The target is the tRNA-intron endonuclease from Methanobrevibacter.

Target sequence: MRGCLTDEIVTITIKEDLNQKAISLNQKSFFGKLEDGFLELSLIEAFYLMENGRLNIYNVDSDEKLEINYIREIIKKKGNYAKYCVYKDLKDRGYIIKTGFKYGSEFRLYERGKSPGDGHSEYLVKIIHEDYDINALDFASYVRVSHGVKKSLLMAVVDDEEDITYYKIEWTRP

Starting binder: MKPYIFIIYKSKDNEEEVEELKKELEEEYGEENVEFIEIENILGKKPHRLRFKKLGYFYEVIEL

Predicted starting complex, target first:
């Protein structure tokens, strides 16, 4: 499958056979956003598919095939590699993940076997590195936000070895 | 008065102790003066504790 990179977005044109594969990525696996005539992927989604041998990424202007290390370095330079590690880990575990920004979270996660539109609660996923010192006021404020929108909060802690620890966070008041 | 916030590490092994602790804190500080944030490790290879800088007098982190 062929995608073109422009400014952290990978676009797949929907054509006959590519249309069925691109539509299936969205409708069955919940990748990206279907637009009129194309599938739009975040760079993290596209890189996951590329690492799994399901997508080739090309420069939109030169039409050169981009190498996997080139895309990885873009993600690292933008400070998003920890975000990719969490995405990959959860995706490999069989979760449905939406990468669009909402409620200040990096991801929205659905429980295994659940999908968008099923009326089930989402998890909001926040990502920090193990060396990050959390401001307790900001933490409490965000936890209250997730409670107010009736979403569970998942805190993913990433270390330098790319190991990830997940904490479920709940706010209660007597 | 501003609520006192307790950040409590919870697991399957200490659920009853956590609930007892919450009741004790409610009695000590008053129900209207406390809030709880419960943290449970649910996935991952090994626990990496959350690091909190400059815990104020309105926040306390508790492990049982």
């Amino acid at each position: 499958m062929r995608g073109c990179l422009t400014d952290e977005i990978v676009t797949i044109t929907i054509k006959e056979d590519l249309n069925q594969k691109a539509i299936s990525l969205n409708q069955k696996s919940f990748f990206g956003k279907l637009e009129d005539g194309f599938l739009e992927l975040s760079l993290i989604e596209a890189f996951y598919l590329m690492e799994n041998g399901r997508l080739n990424i090309y420069n939109v202007d030169s039409d050169e095939k981009l190498e996997i290390n080139y895309i990885r370095e873009i993600i690292k330079k933008k400070g998003n590699y920890a975000k990719y590690c969490v995405y990959k880990d959860l995706k490999d575990r069989g979760y449905i993940i939406k990468t669009g920004f909402k409620y200040g979270s990096e991801f929205r996660l659905y429980e295994r076997g659940k999908s968008p539109g099923d009326g089930h609660s989402e998890y909001l996923v926040k990502i920090i590195h193990e060396d990050y010192d959390i401001n307790a006021l900001d933490f409490a404020s965000y936890v209250r936000v997730s409670h107010g929108v009736k979403k569970s909060l998942l805190m993913a802690v990433v270390d330098d070895e790319e190991d990830i620890t997940y904490y479920k966070i709940e706010w209660t008041r007597p | 008065m501003k609520p006192y916030i307790f950040i409590i590490y919870k697991s399957k092994d200490n659920e009853e102790e956590v609930e007892e602790l919450k009741k004790e804190l409610e009695e000590e500080y008053g129900e209207e003066n406390v809030e709880f944030i419960e943290i449970e490790n649910i996935l991952g290879k090994k626990p990496h504790r959350l690091r909190f800088k400059k815990l104020g007098y309105f926040y306390e982190v508790i492990e049982l």

All structures and binding outcomes here are computed predictions, not experimental measurements.

## Round 1

With I42G, K46R, R51Y and F52D on the binder, predicted affinity falls far below that of the starting design. The variant cannot be placed reliably, so only the old contacts offer clues. Binder I42 rested against target L154 and K168, R51 formed salt bridges with target D131 and D133, and F52 covered target I134, A136 and F139. Removing those charge pairs and offering aspartate to a hydrophobic patch could both be costly.

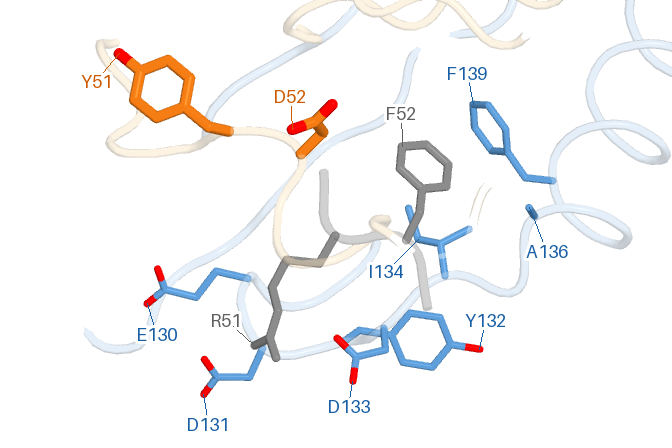
R51Y and F52D, laid onto the earlier pose near target D131, D133 and F139, with old side chains gray, new ones orange and target residues blue. Only one of the repeated predictions is pictured each time, with dashes for its possible hydrogen bonds; the text follows the consensus of the predictions, so the two can differ.

## Round 2

F36L, N41G and R51Q: a worse predicted binder than the start. Binder Q51 keeps the backbone hydrogen bond to target I134 but, being neutral, loses both salt bridges. Glycine at 41 largely lets go of target Y166 and Y167, and leucine at 36 leaves target P174. Any of these losses could contribute.

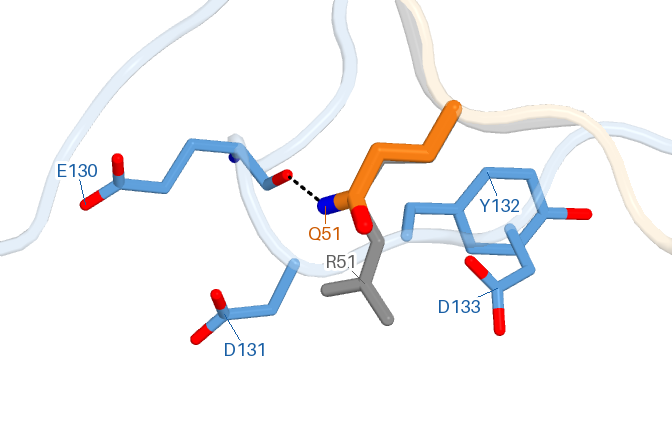
R51Q beside target E130, D131, Y132 and D133.

## Round 3

Carrying E35K, L43F and Y59K, the binder is predicted to bind worse than the start. The larger ring at 43 adds contacts with target L90 and Y95. However, charge reversal at 35 removes a salt bridge to target R144, and lysine at 59 gives up the tyrosine's packing against target A136 and L137. These losses may outweigh anything the ring adds.

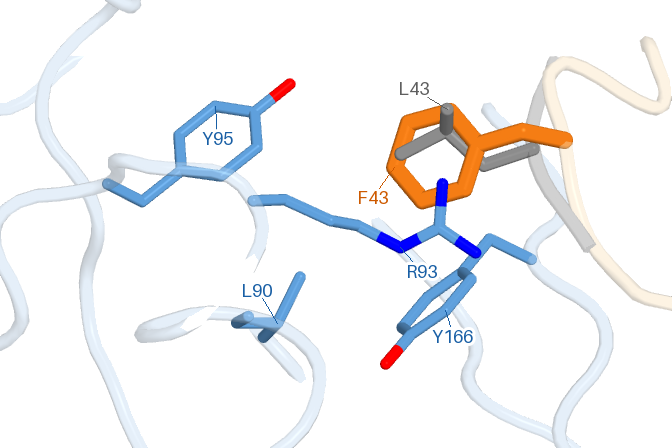
L43F among target L90, R93, Y95 and Y166.

## Round 4

For E31R, G44I and R49L, the computed call is worse than the start. Binder I44 finds no lasting partner, while nearby N41 and L43 lose their hydrogen bonds to the backbone of target Y166. Glycine may permit a turn that keeps this strand end paired, although its effect is not isolated.

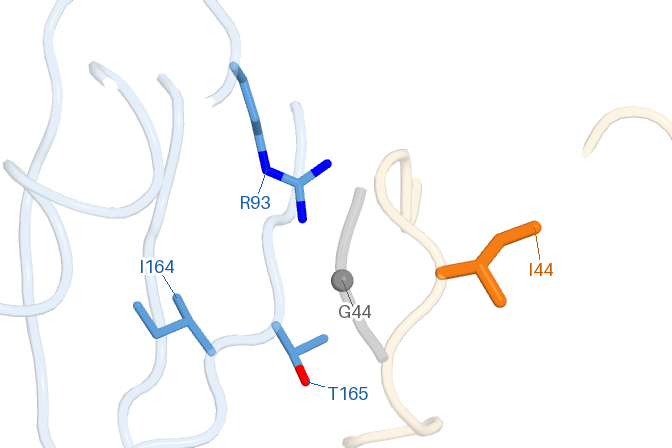
G44I near target R93, I164 and T165.

## Round 5

The I37M, K45R, L50K and K53M variant is expected to bind far less strongly than the start. Binder L50 lay against target I134, M155 and Y167, a largely nonpolar surface that the charged lysine abandons. Binder M53 also loses the backbone bond to target I134. New contacts, from M37 to target W171 and from R45 to target D89, apparently cannot compensate.

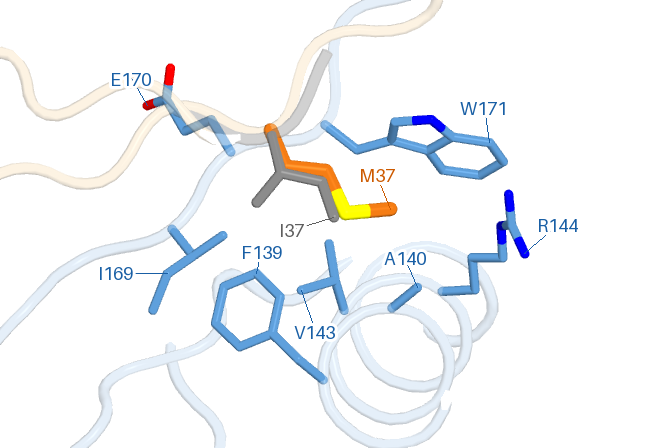
I37M near target F139, A140, V143 and W171.

## Round 6

With E26D, R49Y, R51Y and L55Y, predicted affinity decreases relative to the start. Tyrosine at 51 retains the backbone bond to target I134 but cannot replace arginine's charge pairing with target D131 and D133, echoing round 2. The shorter acid at 26 loses target P174, while tyrosine at 55 picks up target N135.

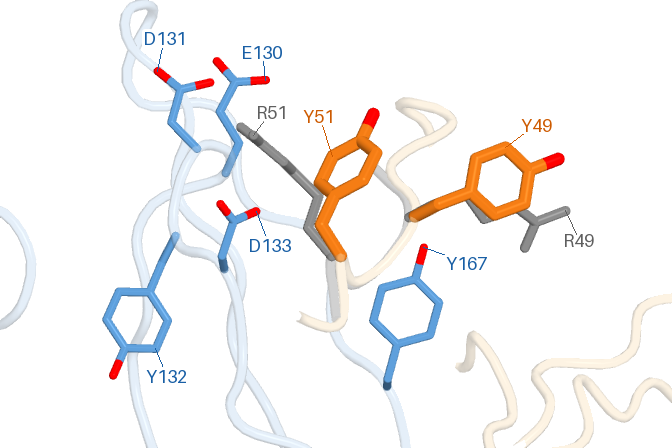
R51Y and R49Y near target D131, D133 and Y167.

## Round 7

F36V, E38N, P47L and L50G: a much worse predicted binder than the start. Binder positions 36 and 38 keep their backbone bonds to target T172 and E170, but packing around target P174 falls away. Glycine at 50 has no side chain to offer target I134, M155 and Y167, again suggesting that this patch needs covering.

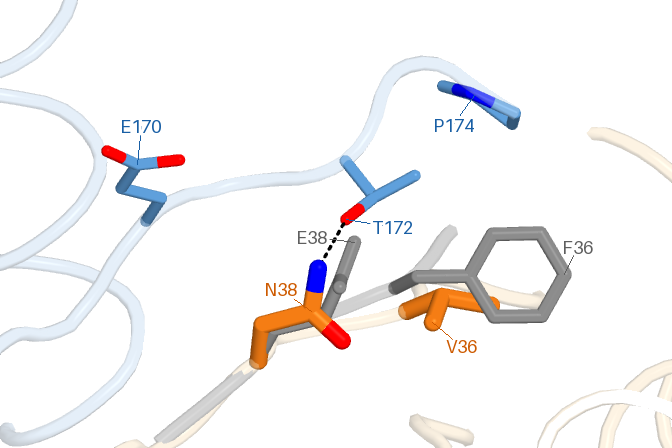
E38N and F36V alongside target E170, T172 and P174.

## Round 8

Carrying E26A, F36I and I37N, the binder is predicted to bind about like the start, which remains the best design so far. Binder A26 and I36 both still touch target P174. Asparagine at 37 loses target A140 but stays against F139 and V143, so a polar residue seems tolerable there in this combination.

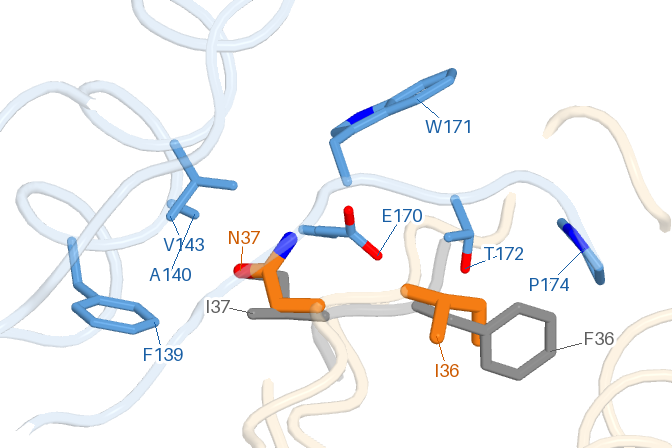
I37N and F36I near target F139, V143 and P174.

## Round 9

For N41L, L43I, P47D and L55D, the computed call is better than the start, and all four substitutions are carried forward. The aspartates turn marginal contacts into hydrogen bonds: binder D47 to target Y167, and D55 to the backbone of target L137. Leucine at 41 gives up a hydrogen bond to target Y166 but offers a nonpolar surface to target Y167. Isoleucine at 43 preserves the old contacts. No single substitution can be credited.

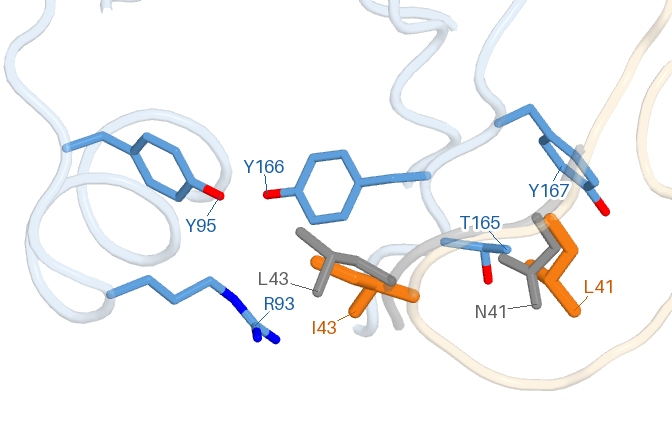
L43I and N41L beside target R93, Y166 and Y167.

## Round 10

The E31V, L41N and L50V variant is expected to bind less strongly than the round 9 design. The shorter valine at 50 still reaches target Y167 but no longer I134. Restoring asparagine at 41 does not restore its bond to target Y166, and binder D47 loses its bond to target Y167. Thinner packing in this region is a plausible cause.

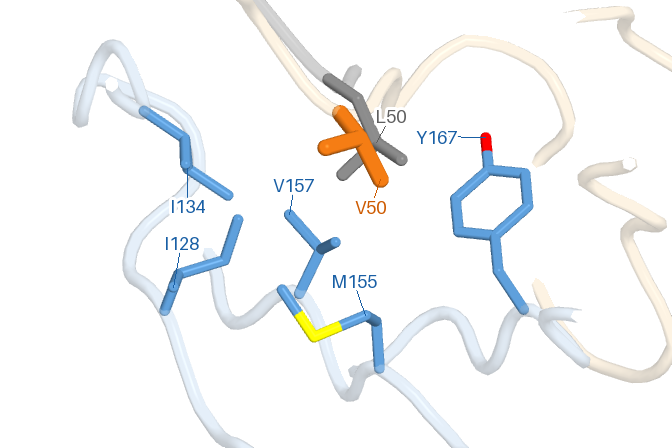
L50V near target I134, M155, V157 and Y167.

## Round 11

With Y4K, E38V and F52V, predicted affinity increases relative to the round 9 design, making this the best design so far. Valine at 38 suits a strand, keeps the backbone bond to target E170 and removes a negative charge beside that acid, which may relieve repulsion. Binder V52 loses target I134 but holds A136 and F139, where binder I7 now joins it. Position 4 has no persistent target contact before or after. All three substitutions are kept, with their shares of the gain unknown.

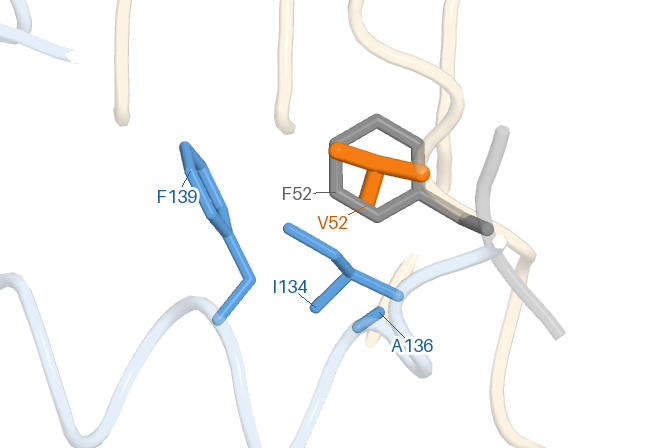
F52V beside target I134, A136 and F139.

## Round 12

E35P, F36L and K54S: a worse predicted binder than the round 11 design. Binder E35 made a hydrogen bond to target W171 and a salt bridge to target R173. Proline loses both and generally fits strands poorly. Leucine at 36 again loses target P174, while position 54 still only grazes target A136.

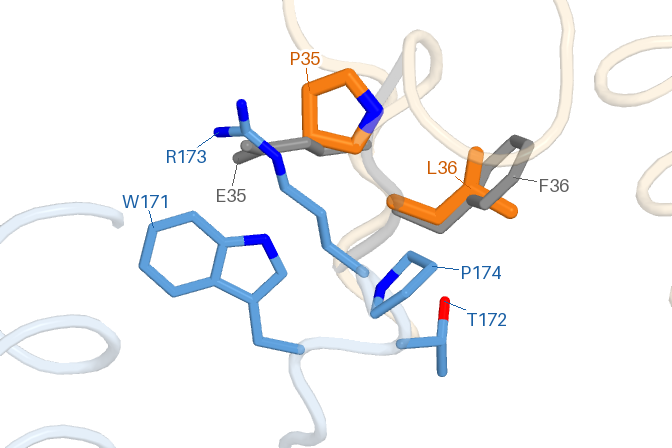
F36L and E35P alongside target W171, T172, R173 and P174.

## Round 13

Carrying F36W, I37L, L41A and G44S, the binder is predicted to bind far worse than the round 11 design. Tryptophan at 36 loses target P174, and binder R49 loses a salt bridge to target E130. Yet the other three substituted positions keep their partners, so the contacts do not explain the size of the drop.

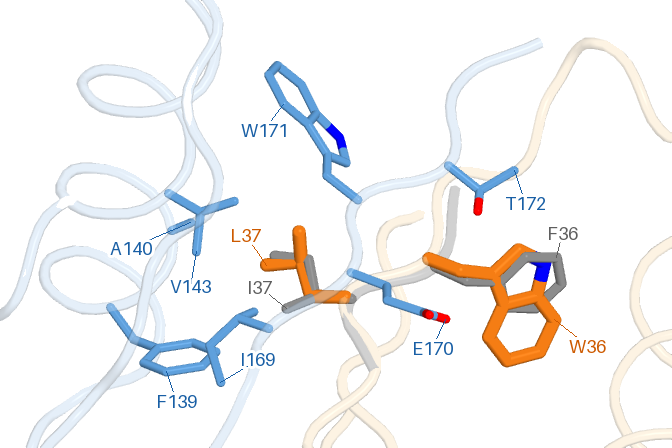
I37L and F36W near target F139, V143, W171 and T172.

## Round 14

For E26W, R49Y and D55Y, the computed call is no clear difference, and the round 11 design stays. Tyrosine at 49 trades salt bridges with target E130 and D159 for a hydrogen bond to E130 and packing against target V157 and Y167. Binder Y55 settles against target N135 and L137, while W26 leaves target P174. Gains and losses may roughly cancel.

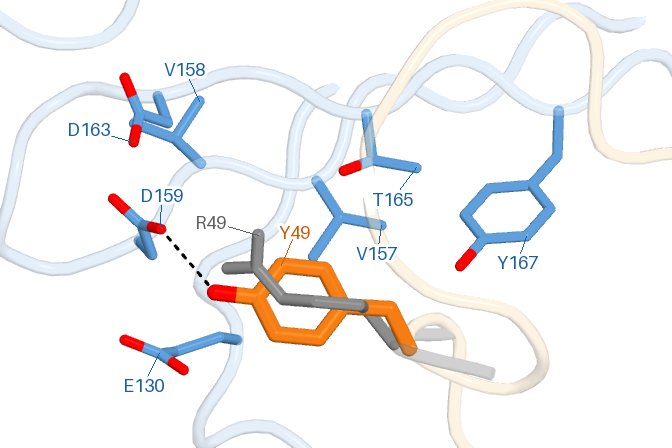
R49Y among target E130, V157, D159 and Y167.

## Round 15

The F36L, V38M, E40Q and H48F variant is expected to bind far less strongly than the round 11 design. The substituted strand positions keep their backbone bonds, and glutamine at 40 even removes an acid near target E170. However, binder L36 loses target P174, and I7 loses target A136 and F139 as its neighbors F6 and I8 make contact. This suggests a shift of the binder's first strand, with no clear single cause.

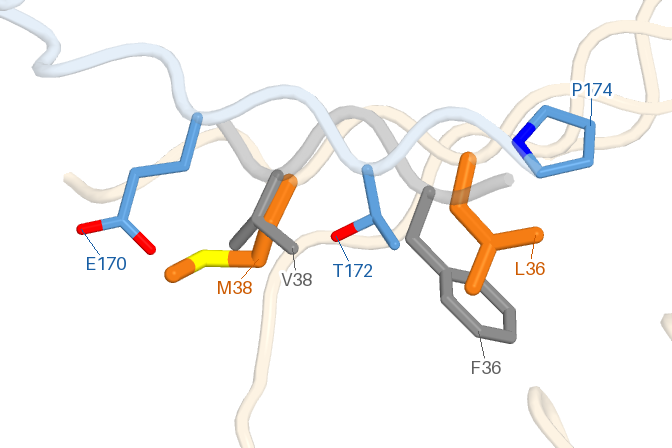
F36L and V38M alongside target E170, T172 and P174.

## Round 16

With E26P, V38A and D55N, predicted affinity roughly matches that of the round 11 design, and the substitutions are not kept. Binder P26 still meets target P174, and position 55 remains peripheral. Alanine at 38 preserves the backbone bond to target E170, suggesting that valine's branched side chain is dispensable.

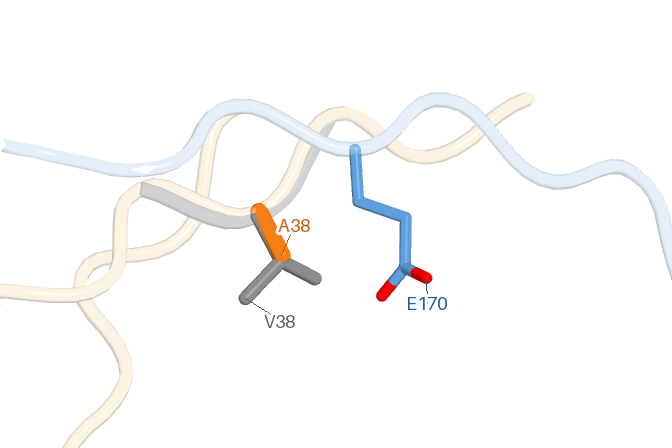
V38A opposite target E170.

## What the predictions favor

The best design overall comes from round 11 and is predicted to bind far better than the start, with a confidently modelled interface. It carries Y4K, E38V, N41L, L43I, P47D, F52V and L55D.

Final binder: MKPKIFIIYKSKDNEEEVEELKKELEEEYGEENVEFIVIELIIGKKDHRLRVKKDGYFYEVIEL

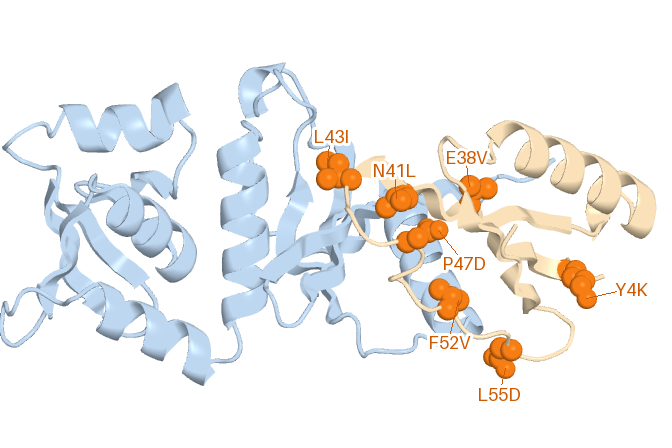
The final complex, with the target pale blue, the binder pale orange and side chains that differ from the start as orange spheres.

Because substitutions always come in groups, preferences at single positions are inferences. The predictions favor a binder strand whose backbone at 36, 38, 40, 42 and 43 pairs with target T172, E170, K168 and Y166. Along it, they favor glutamate at 35 near the target's arginines, phenylalanine or isoleucine at 36 against target P174, and a small neutral residue at 38. Aliphatic side chains suit 39 and 41 to 43. Isoleucine is retained at 37, although asparagine appears tolerable.

In the following binder loop, they favor leucine at 50 against target M155 and Y167, arginine at 51 and lysine at 53 near target D133, and a nonpolar residue such as valine at 52 against target A136 and F139. Tyrosine at 59 adds packing on target A136 and L137. Binder positions 26 and 55 look permissive, and 49 accepts arginine or tyrosine.

The predictions argue against shrinking or charging binder L50, removing the charge at 51, and placing an acid at 52. Replacing binder E35 or G44, or putting leucine, valine or tryptophan at 36, likewise appears only in variants with weaker predicted binding.